Substitutions in a nanobody designed against a copper binding protein

The starting design is a nanobody (VHH) of 123 residues, and it has no reliably predicted way of sitting on its target, a copper binding protein. Every structure here, like every gain, loss or lack of change, is a computational estimate rather than a measurement.

The target sequence is: MNNTHNLSQNIILKKSTICIVLCTFPDFESAQSSIKYLLKNKLAACITQLSGATSFYYWNNTLTKKKEVQILIKSNLMLKNHIFTAIKNLHPYDIPELIVLSTDSIEKNYKRWIKKNIAY

The starting binder sequence is: QVQLQESGGGLVQAGGSLRLTCALSERFSSYPFMGWFRQPPGKEREFVASLKYFKGKTHYTDSVKGRFTISRDNAENTLYLQMNSLKTEDTAVYYCAAALLVLTPSSSEYEYWGQGTQVTVSS

This is the structural model for those sequences.
């Protein structure tokens, strides 16, 4: 029996289809219509809004700092393009942050709850 | 849930001006797609103008471009339609409408509607 400690080649990683979409907004007010639309249309089961974020980046060769609001959109990979379309139309930025994180695993009761509360 | 109330309609001579007002019961950020529609006598309701709150973009039907201006007052939660150089074919009931998301200038995409205000343009 060979060494089971070779993790990268001999382990089949089973990833769920549940995802988290990261999106930032300039303030609390600007996020509300996106949150409302995504939940109303079951494009997300839950959205967590985090305050107190500061984004740092260069703009026209100047270090820019912006206070922003981060939302975590819990949904399914099958819905990501619907989520993108909605946010692109509702977001005040021309190029909003939209990053999809897949999940390796999710507790089964929470996964079941998410699936009950989204359109797929 | 949002309530819309139009006002400012009336009788005006051709070439004249009129300003329509739509009072919203909620903030524009909650229903960021706003529009004006009109229903001419014996015809279907048709698109006039729209405003996307967050991006500030406006769109107009061709027959009103250059004559009508849609605008808003955020402090008063009020949408306006300034109508200049009015023509008899502008005679209609004008409606204010709102939605969470609108992708096309179609009345079917708007969820909430006011009761309408009559505009009559005499020759």
């Amino acid at each position: 029996m060979n060494n089971t400690h070779n993790l990268s080649q001999n382990i089949i990683l089973k990833k769920s289809t549940i995802c988290i979409v990261l999106c930032t907004f300039p303030d609390f007010e600007s996020a509300q219509s996106s949150i409302k639309y995504l939940l109303k249309n079951k494009l997300a089961a839950c959205i967590t809004q985090l305050s107190g974020a500061t984004s740092f980046y260069y703009w026209n060769n100047t270090l820019t700092k912006k206070k922003e609001v981060q939302i975590l959109i819990k949904s399914n990979l099958m819905l990501k393009n619907h989520i993108f379309t909605a946010i692109k139309n509702l977001h005040p930025y021309d190029i909003p942050e939209l990053i999809v994180l897949s999940t390796d695993s999710i507790e089964k009761n929470y996964k079941r709850w998410i699936k009950k509360n989204i359109a797929y | 849930q949002v309530q819309l109330q139009e006002s400012g309609g009336g009788l005006v001579q051709a070439g004249g001006s009129l300003r329509l007002t739509c009072a919203l019961s909620e903030r524009f950020s909650s229903y960021p797609f706003m529009g004006w529609f009109r229903q001419p006598p014996g015809k279907e309701r048709e698109f006039v103008a729209s405003l996307k709150y967050f991006k500030g973009k406006t769109h107009y039907t061709d027959s009103v471009k250059g004559r009508f201006t849609i605008s808003r007052d955020n402090a008063e939660n009020t949408l306006y339609l300034q109508m200049n150089s009015l023509k008899t074919e502008d005679t209609a009931v004008y409606y204010c409408a709102a939605a969470l998301l609108v992708l096309t200038p179609s009345s079917s995409e708007y969820e909430y509607w006011g009761q309408g205000t009559q505009v009559t343009v005499s020759s």

Residues are numbered sequentially along each chain, not by an antibody convention. All substitutions are in the binder's three variable loops, CDR1 to CDR3. Each mutant is built on and compared with the template, the best design so far.

The first mutant combines F to W at position 33, F to I at position 54 and L to Y at position 103, and is a poorer predicted binder. CDR1 and CDR3 gain aromatic bulk while CDR2 loses a ring. Neither design has a dependable placement on the target, so contacts cannot explain the difference.

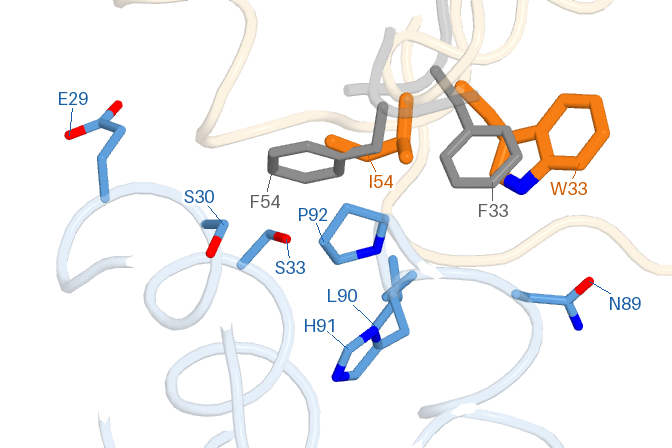
F to I at position 54 and F to W at position 33 near target S30, N89, L90 and P92, with old side chains gray, new ones orange and target residues blue. Here and below, any dashes link polar atoms that lie close in one sampled model; some don't hold up in repeat predictions, and the text doesn't count them.

With F to L at position 54 and L to V at position 101, predicted affinity falls. Both substitutions, in CDR2 and CDR3 respectively, shrink a side chain while keeping it hydrophobic. The binder's placement stays uncertain.

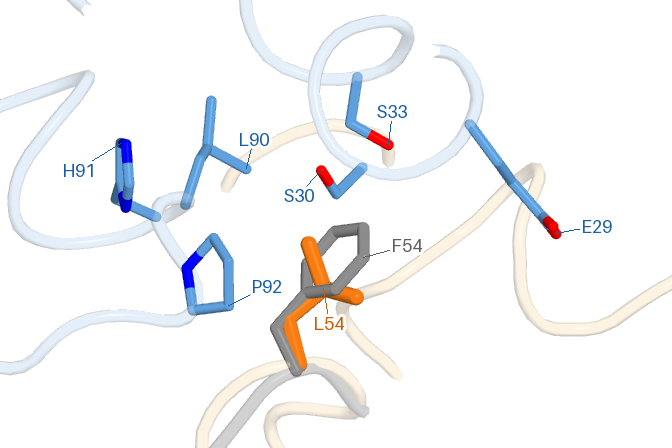
F to L at position 54, with target S30, S33, L90 and P92.

Y to R at position 31, S to E at position 107 and E to D at position 111 are together predicted to be deleterious. CDR1 trades a ring for a positive charge, while CDR3 gains one acidic side chain and has another shortened. No trustworthy interface emerges to show whether these charges find partners.

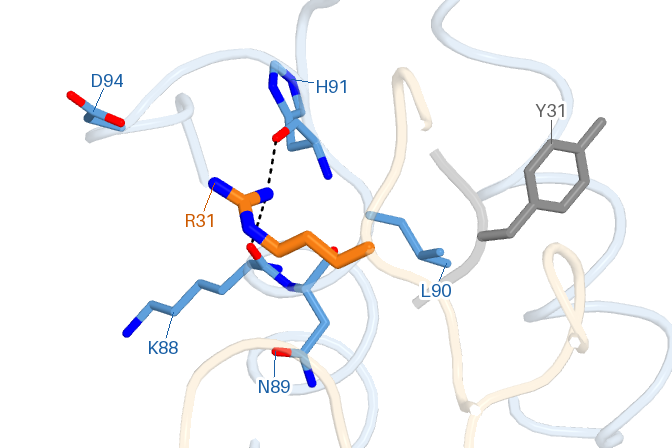
Y to R at position 31 near target K88, N89 and D94, with the old binder laid onto the new pose.

Pairing S to D at position 29 with F to L at position 54 gives a poorer predicted binder. The CDR2 leucine now comes with a negative charge in CDR1, and again there is no settled complex to interpret.

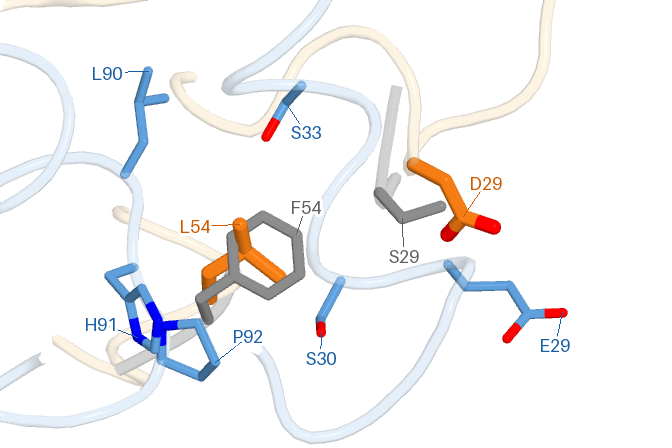
F to L at position 54 and S to D at position 29, with target E29, S30, S33 and P92.

The next mutant carries F to Y at position 33, K to I at position 55 and L to I at position 103, and its predicted affinity falls. It adds a hydroxyl in CDR1, removes a positive charge from CDR2 and moves a side-chain branch in CDR3. How it meets the target remains unresolved.

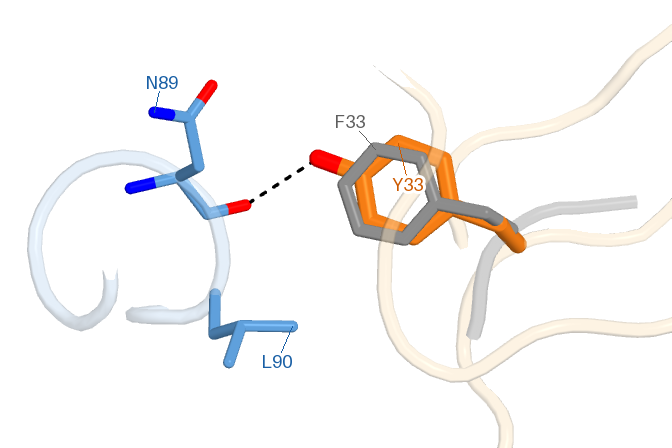
F to Y at position 33, with target N89 and L90.

Combining S to D at position 29, F to Y at position 54 and E to D at position 111 is predicted to be deleterious. CDR1 and CDR2 become more polar and the CDR3 acid loses reach, but there are no reliable contacts from which to draw a reason.

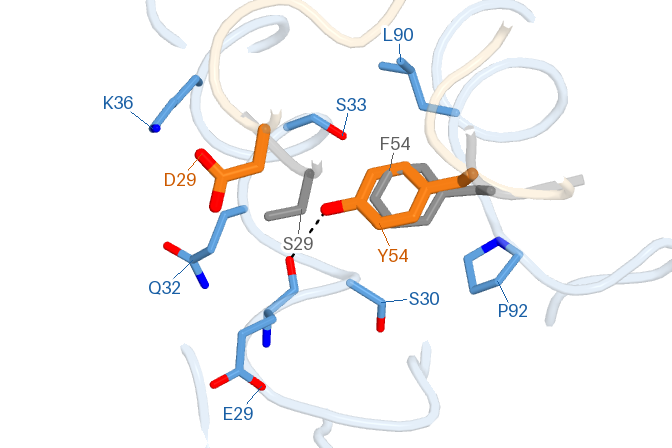
F to Y at position 54 and S to D at position 29, with target E29, S30, K36 and P92.

S to W at position 30 with F to Q at position 33 makes a poorer predicted binder. CDR1 gains a large ring at one site and exchanges a ring for an amide at another, still without a defined orientation on the target.

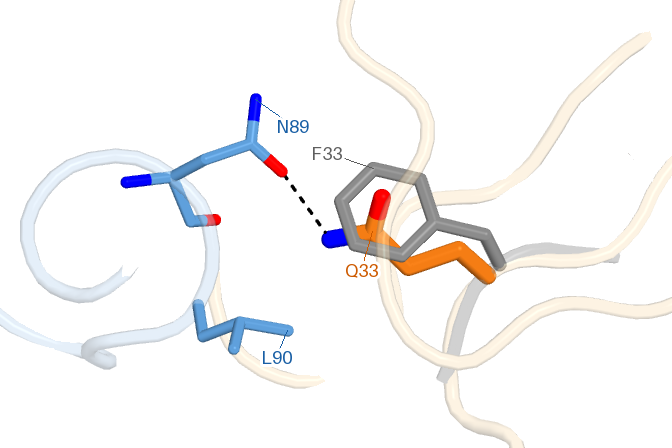
F to Q at position 33, with target N89 and L90.

After F to P at position 28, Y to Q at position 31 and S to E at position 107, predicted affinity falls. CDR1 loses two aromatic side chains and takes on proline's restricted backbone, while CDR3 gains a negative charge. The placement is again uncertain, and the starting design remains the template.

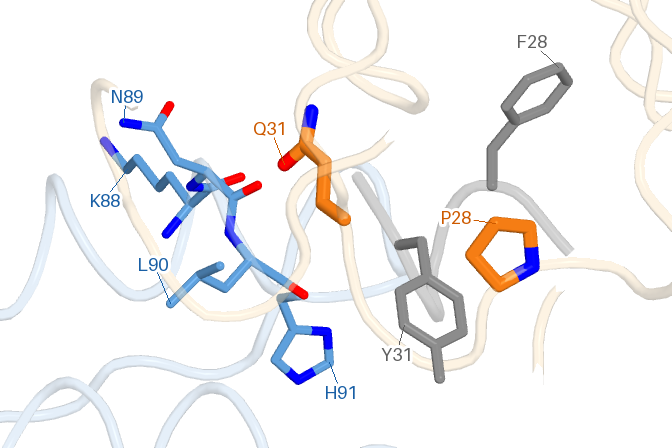
Y to Q at position 31 and F to P at position 28 near target K88, N89, L90 and H91, with the old binder laid onto the new pose.

The mutant with L to M at position 101, L to W at position 103 and T to N at position 104 is a far better predicted binder. With these CDR3 changes, the nanobody takes up a well-defined position on a largely helical surface. Binder M101 nestles against target Y37, A86, N89 and L90, and binder W103 lies against target T85 and N89. Binder N104 makes no consistent target contact.

Flexible, unbranched methionine plausibly fits this mostly hydrophobic patch more easily than leucine, while tryptophan offers a broad face to the neighboring helix surface. Tyrosine at position 103 appeared in a losing mutant, so a ring there is no guarantee. None of the three substitutions can be credited alone, and all pass into the new template.

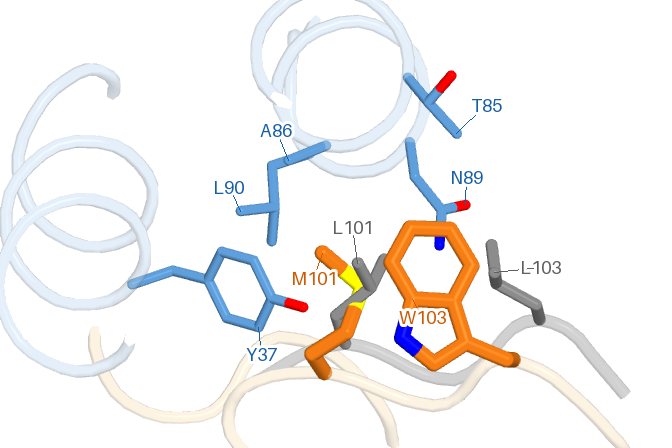
L to M at position 101 and L to W at position 103, with target Y37, T85, A86, N89 and L90.

With M to L at position 34, K to R at position 57 and P to F at position 105, predicted affinity rises. These sites, one in each CDR, have no persistent contact with the target before or after. Elsewhere, binder K55 gains a hydrogen bond to the backbone of target H91 and stops resting against target P92. The benefit may therefore be indirect, through the shape of the loops, though the contacts do not say which substitution is responsible. All three are carried forward.

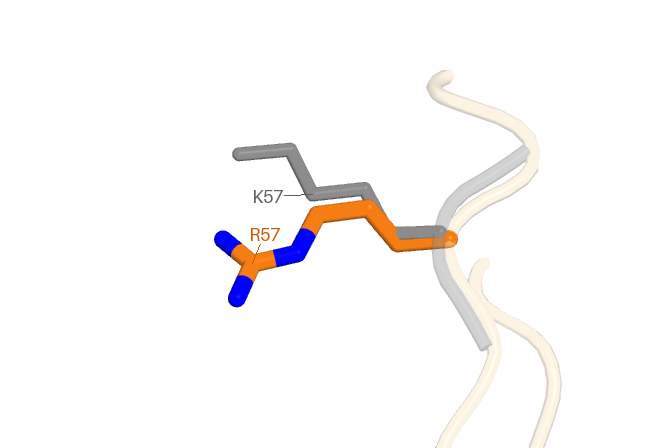
K to R at position 57, with no target residue close enough to be drawn.

R to I at position 27, S to K at position 29 and P to F at position 32, all in CDR1, are predicted to be strongly deleterious. In the template, binder R27 forms a salt bridge with target E29, binder S29 touches and hydrogen-bonds to that same glutamate, and binder P32 sits against target S33. The mutant no longer has a reliable placement. Isoleucine cannot pair with a charge, lysine may be too long to replace serine despite its complementary charge, and phenylalanine may crowd the helix or reshape the loop. The template is kept.

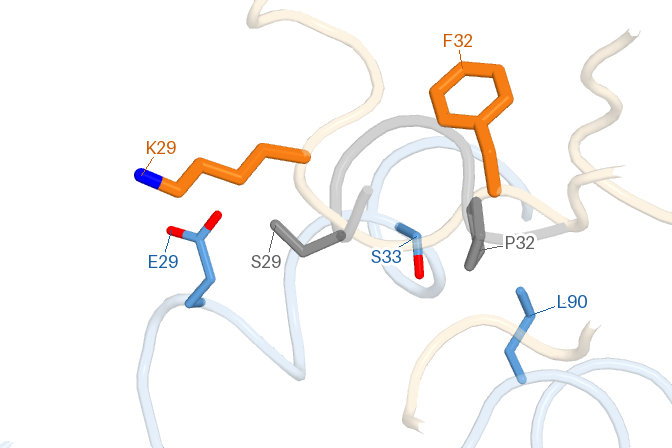
S to K at position 29 and P to F at position 32 near target E29, S33 and L90, with the mutant laid onto the template's pose.

K to T at position 55, L to D at position 100 and M to I at position 101 yield a far poorer predicted binder. The template's K55 hydrogen-bonds to the backbone of target K88 and H91, its L100 lies along target S33, K36 and Y37, and its M101 covers the adjoining patch. The mutant loses this defined interface. Threonine is probably too short to reach the backbone, and branched isoleucine may fit less well than methionine. Aspartate might seem a partner for target K36, but placing a charge where leucine was packed likely carries a cost in shedding water. None is retained.

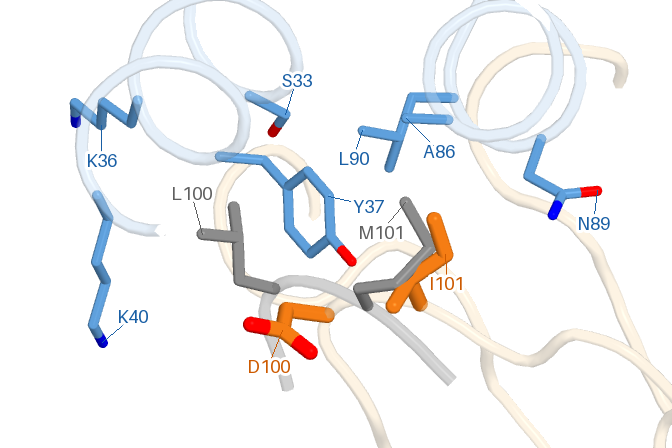
M to I at position 101 and L to D at position 100, with target S33, K36, Y37, A86 and L90.

On making F to P at position 28, Y to V at position 31 and K to G at position 52, predicted affinity falls sharply. Binder K52, in CDR2, loses its hydrogen bond to target N89, and binder Y31 loses its glancing contact with target K36. Position 28 has no regular target contact in either design. Binder P32 newly meets target L90, evidently without compensating. The missing hydrogen bond is a plausible cause, although proline and glycine could also alter the loops themselves. The template is unchanged.

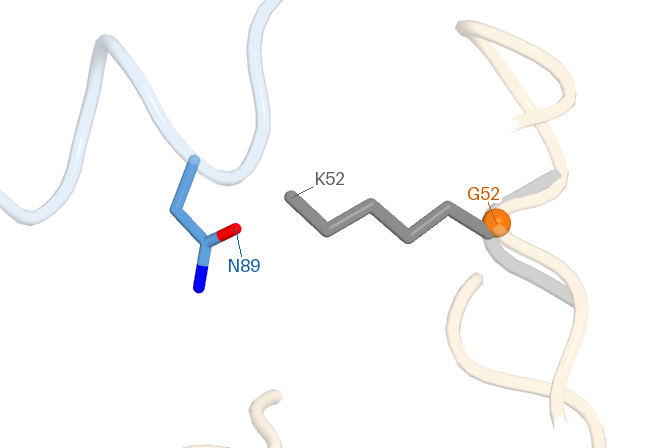
K to G at position 52, with target N89.

S to M at position 30 and F to L at position 54 are jointly predicted to be beneficial. Where serine made no lasting contact, binder M30 grazes target Q32, S33 and K36. Binder L54 rests against target S30 and P92 just as phenylalanine did, suggesting that this contact does not require a ring. The same leucine appeared in two poorer mutants of the starting design, so its effect may depend on context, or the gain may come from methionine's longer reach. Both substitutions join the template.

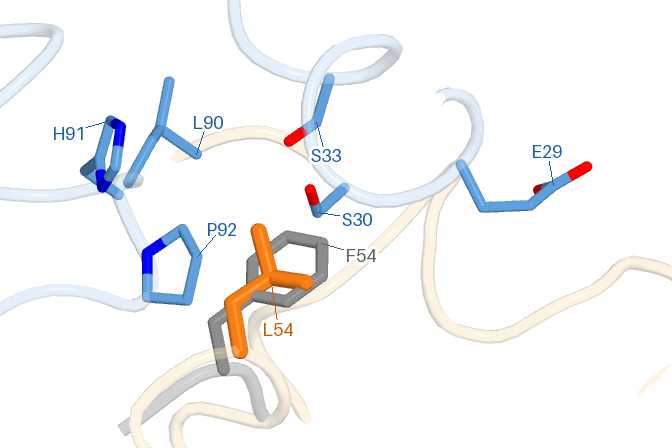
F to L at position 54, with target E29, S30, H91 and P92.

A mutant with Y to D at position 31 and L to P at position 100 is a much poorer predicted binder. In the current template, binder Y31 hydrogen-bonds to target K36, and binder L100 presses against target S33, K36 and Y37. The mutant cannot be placed with confidence. Aspartate could attract the lysine but lacks tyrosine's reach, while proline offers less packing surface and may distort CDR3. Both replacements of binder L100 accompany large losses, which suggests that it matters, though neither is tested alone.

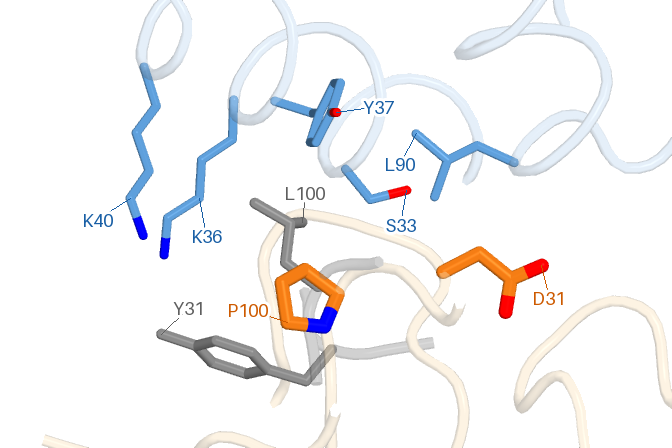
L to P at position 100 and Y to D at position 31 near target S33, K36 and Y37, with the mutant laid onto the template's pose.

The best design overall is the template carrying M30, L34, L54, R57, M101, W103, N104 and F105. It is a far better predicted binder than the starting design, and its interface is modelled with confidence.

Its sequence is: QVQLQESGGGLVQAGGSLRLTCALSERFSMYPFLGWFRQPPGKEREFVASLKYLKGRTHYTDSVKGRFTISRDNAENTLYLQMNSLKTEDTAVYYCAAALMVWNFSSSEYEYWGQGTQVTVSS

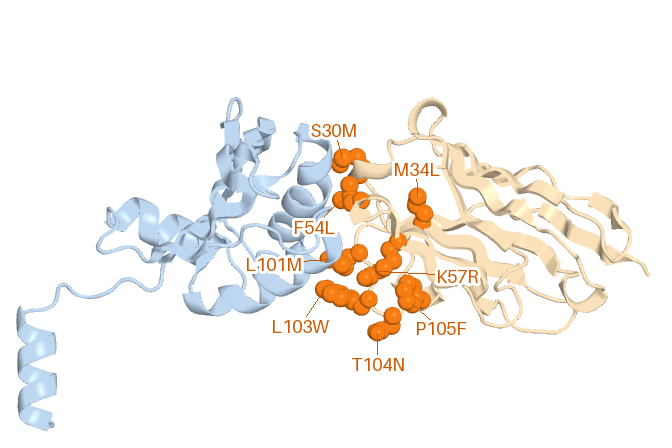
The whole final complex, with the target pale blue, the binder pale orange and side chains that differ from the start as orange spheres.

Against this target, the predictions favor a hydrophobic stretch of CDR3 laid across the helices: leucine at position 100 against target S33, K36 and Y37, flexible methionine at 101 against target Y37, A86, N89 and L90, and broad tryptophan at 103 against target T85 and N89. Binder P32 and F33 extend the packing, and a hydrophobic side chain at position 54 meets target S30 and P92. Target N89 is a focal point, also forming hydrogen bonds with binder K52 and the backbone of binder V102.

Around this core, the predictions favor complementary polar groups. Binder R27 and S29 engage target E29, binder Y31 bonds to target K36, binder E111 pairs with target K40, and the long binder K55 reaches the backbone of target K88, H91 and Y93. Since every mutant combines substitutions, the cautions are inferences: avoid a charge or proline at position 100, shortening the side chains at 31, 52 and 55, and disturbing the CDR1 residues that face target E29 and S33.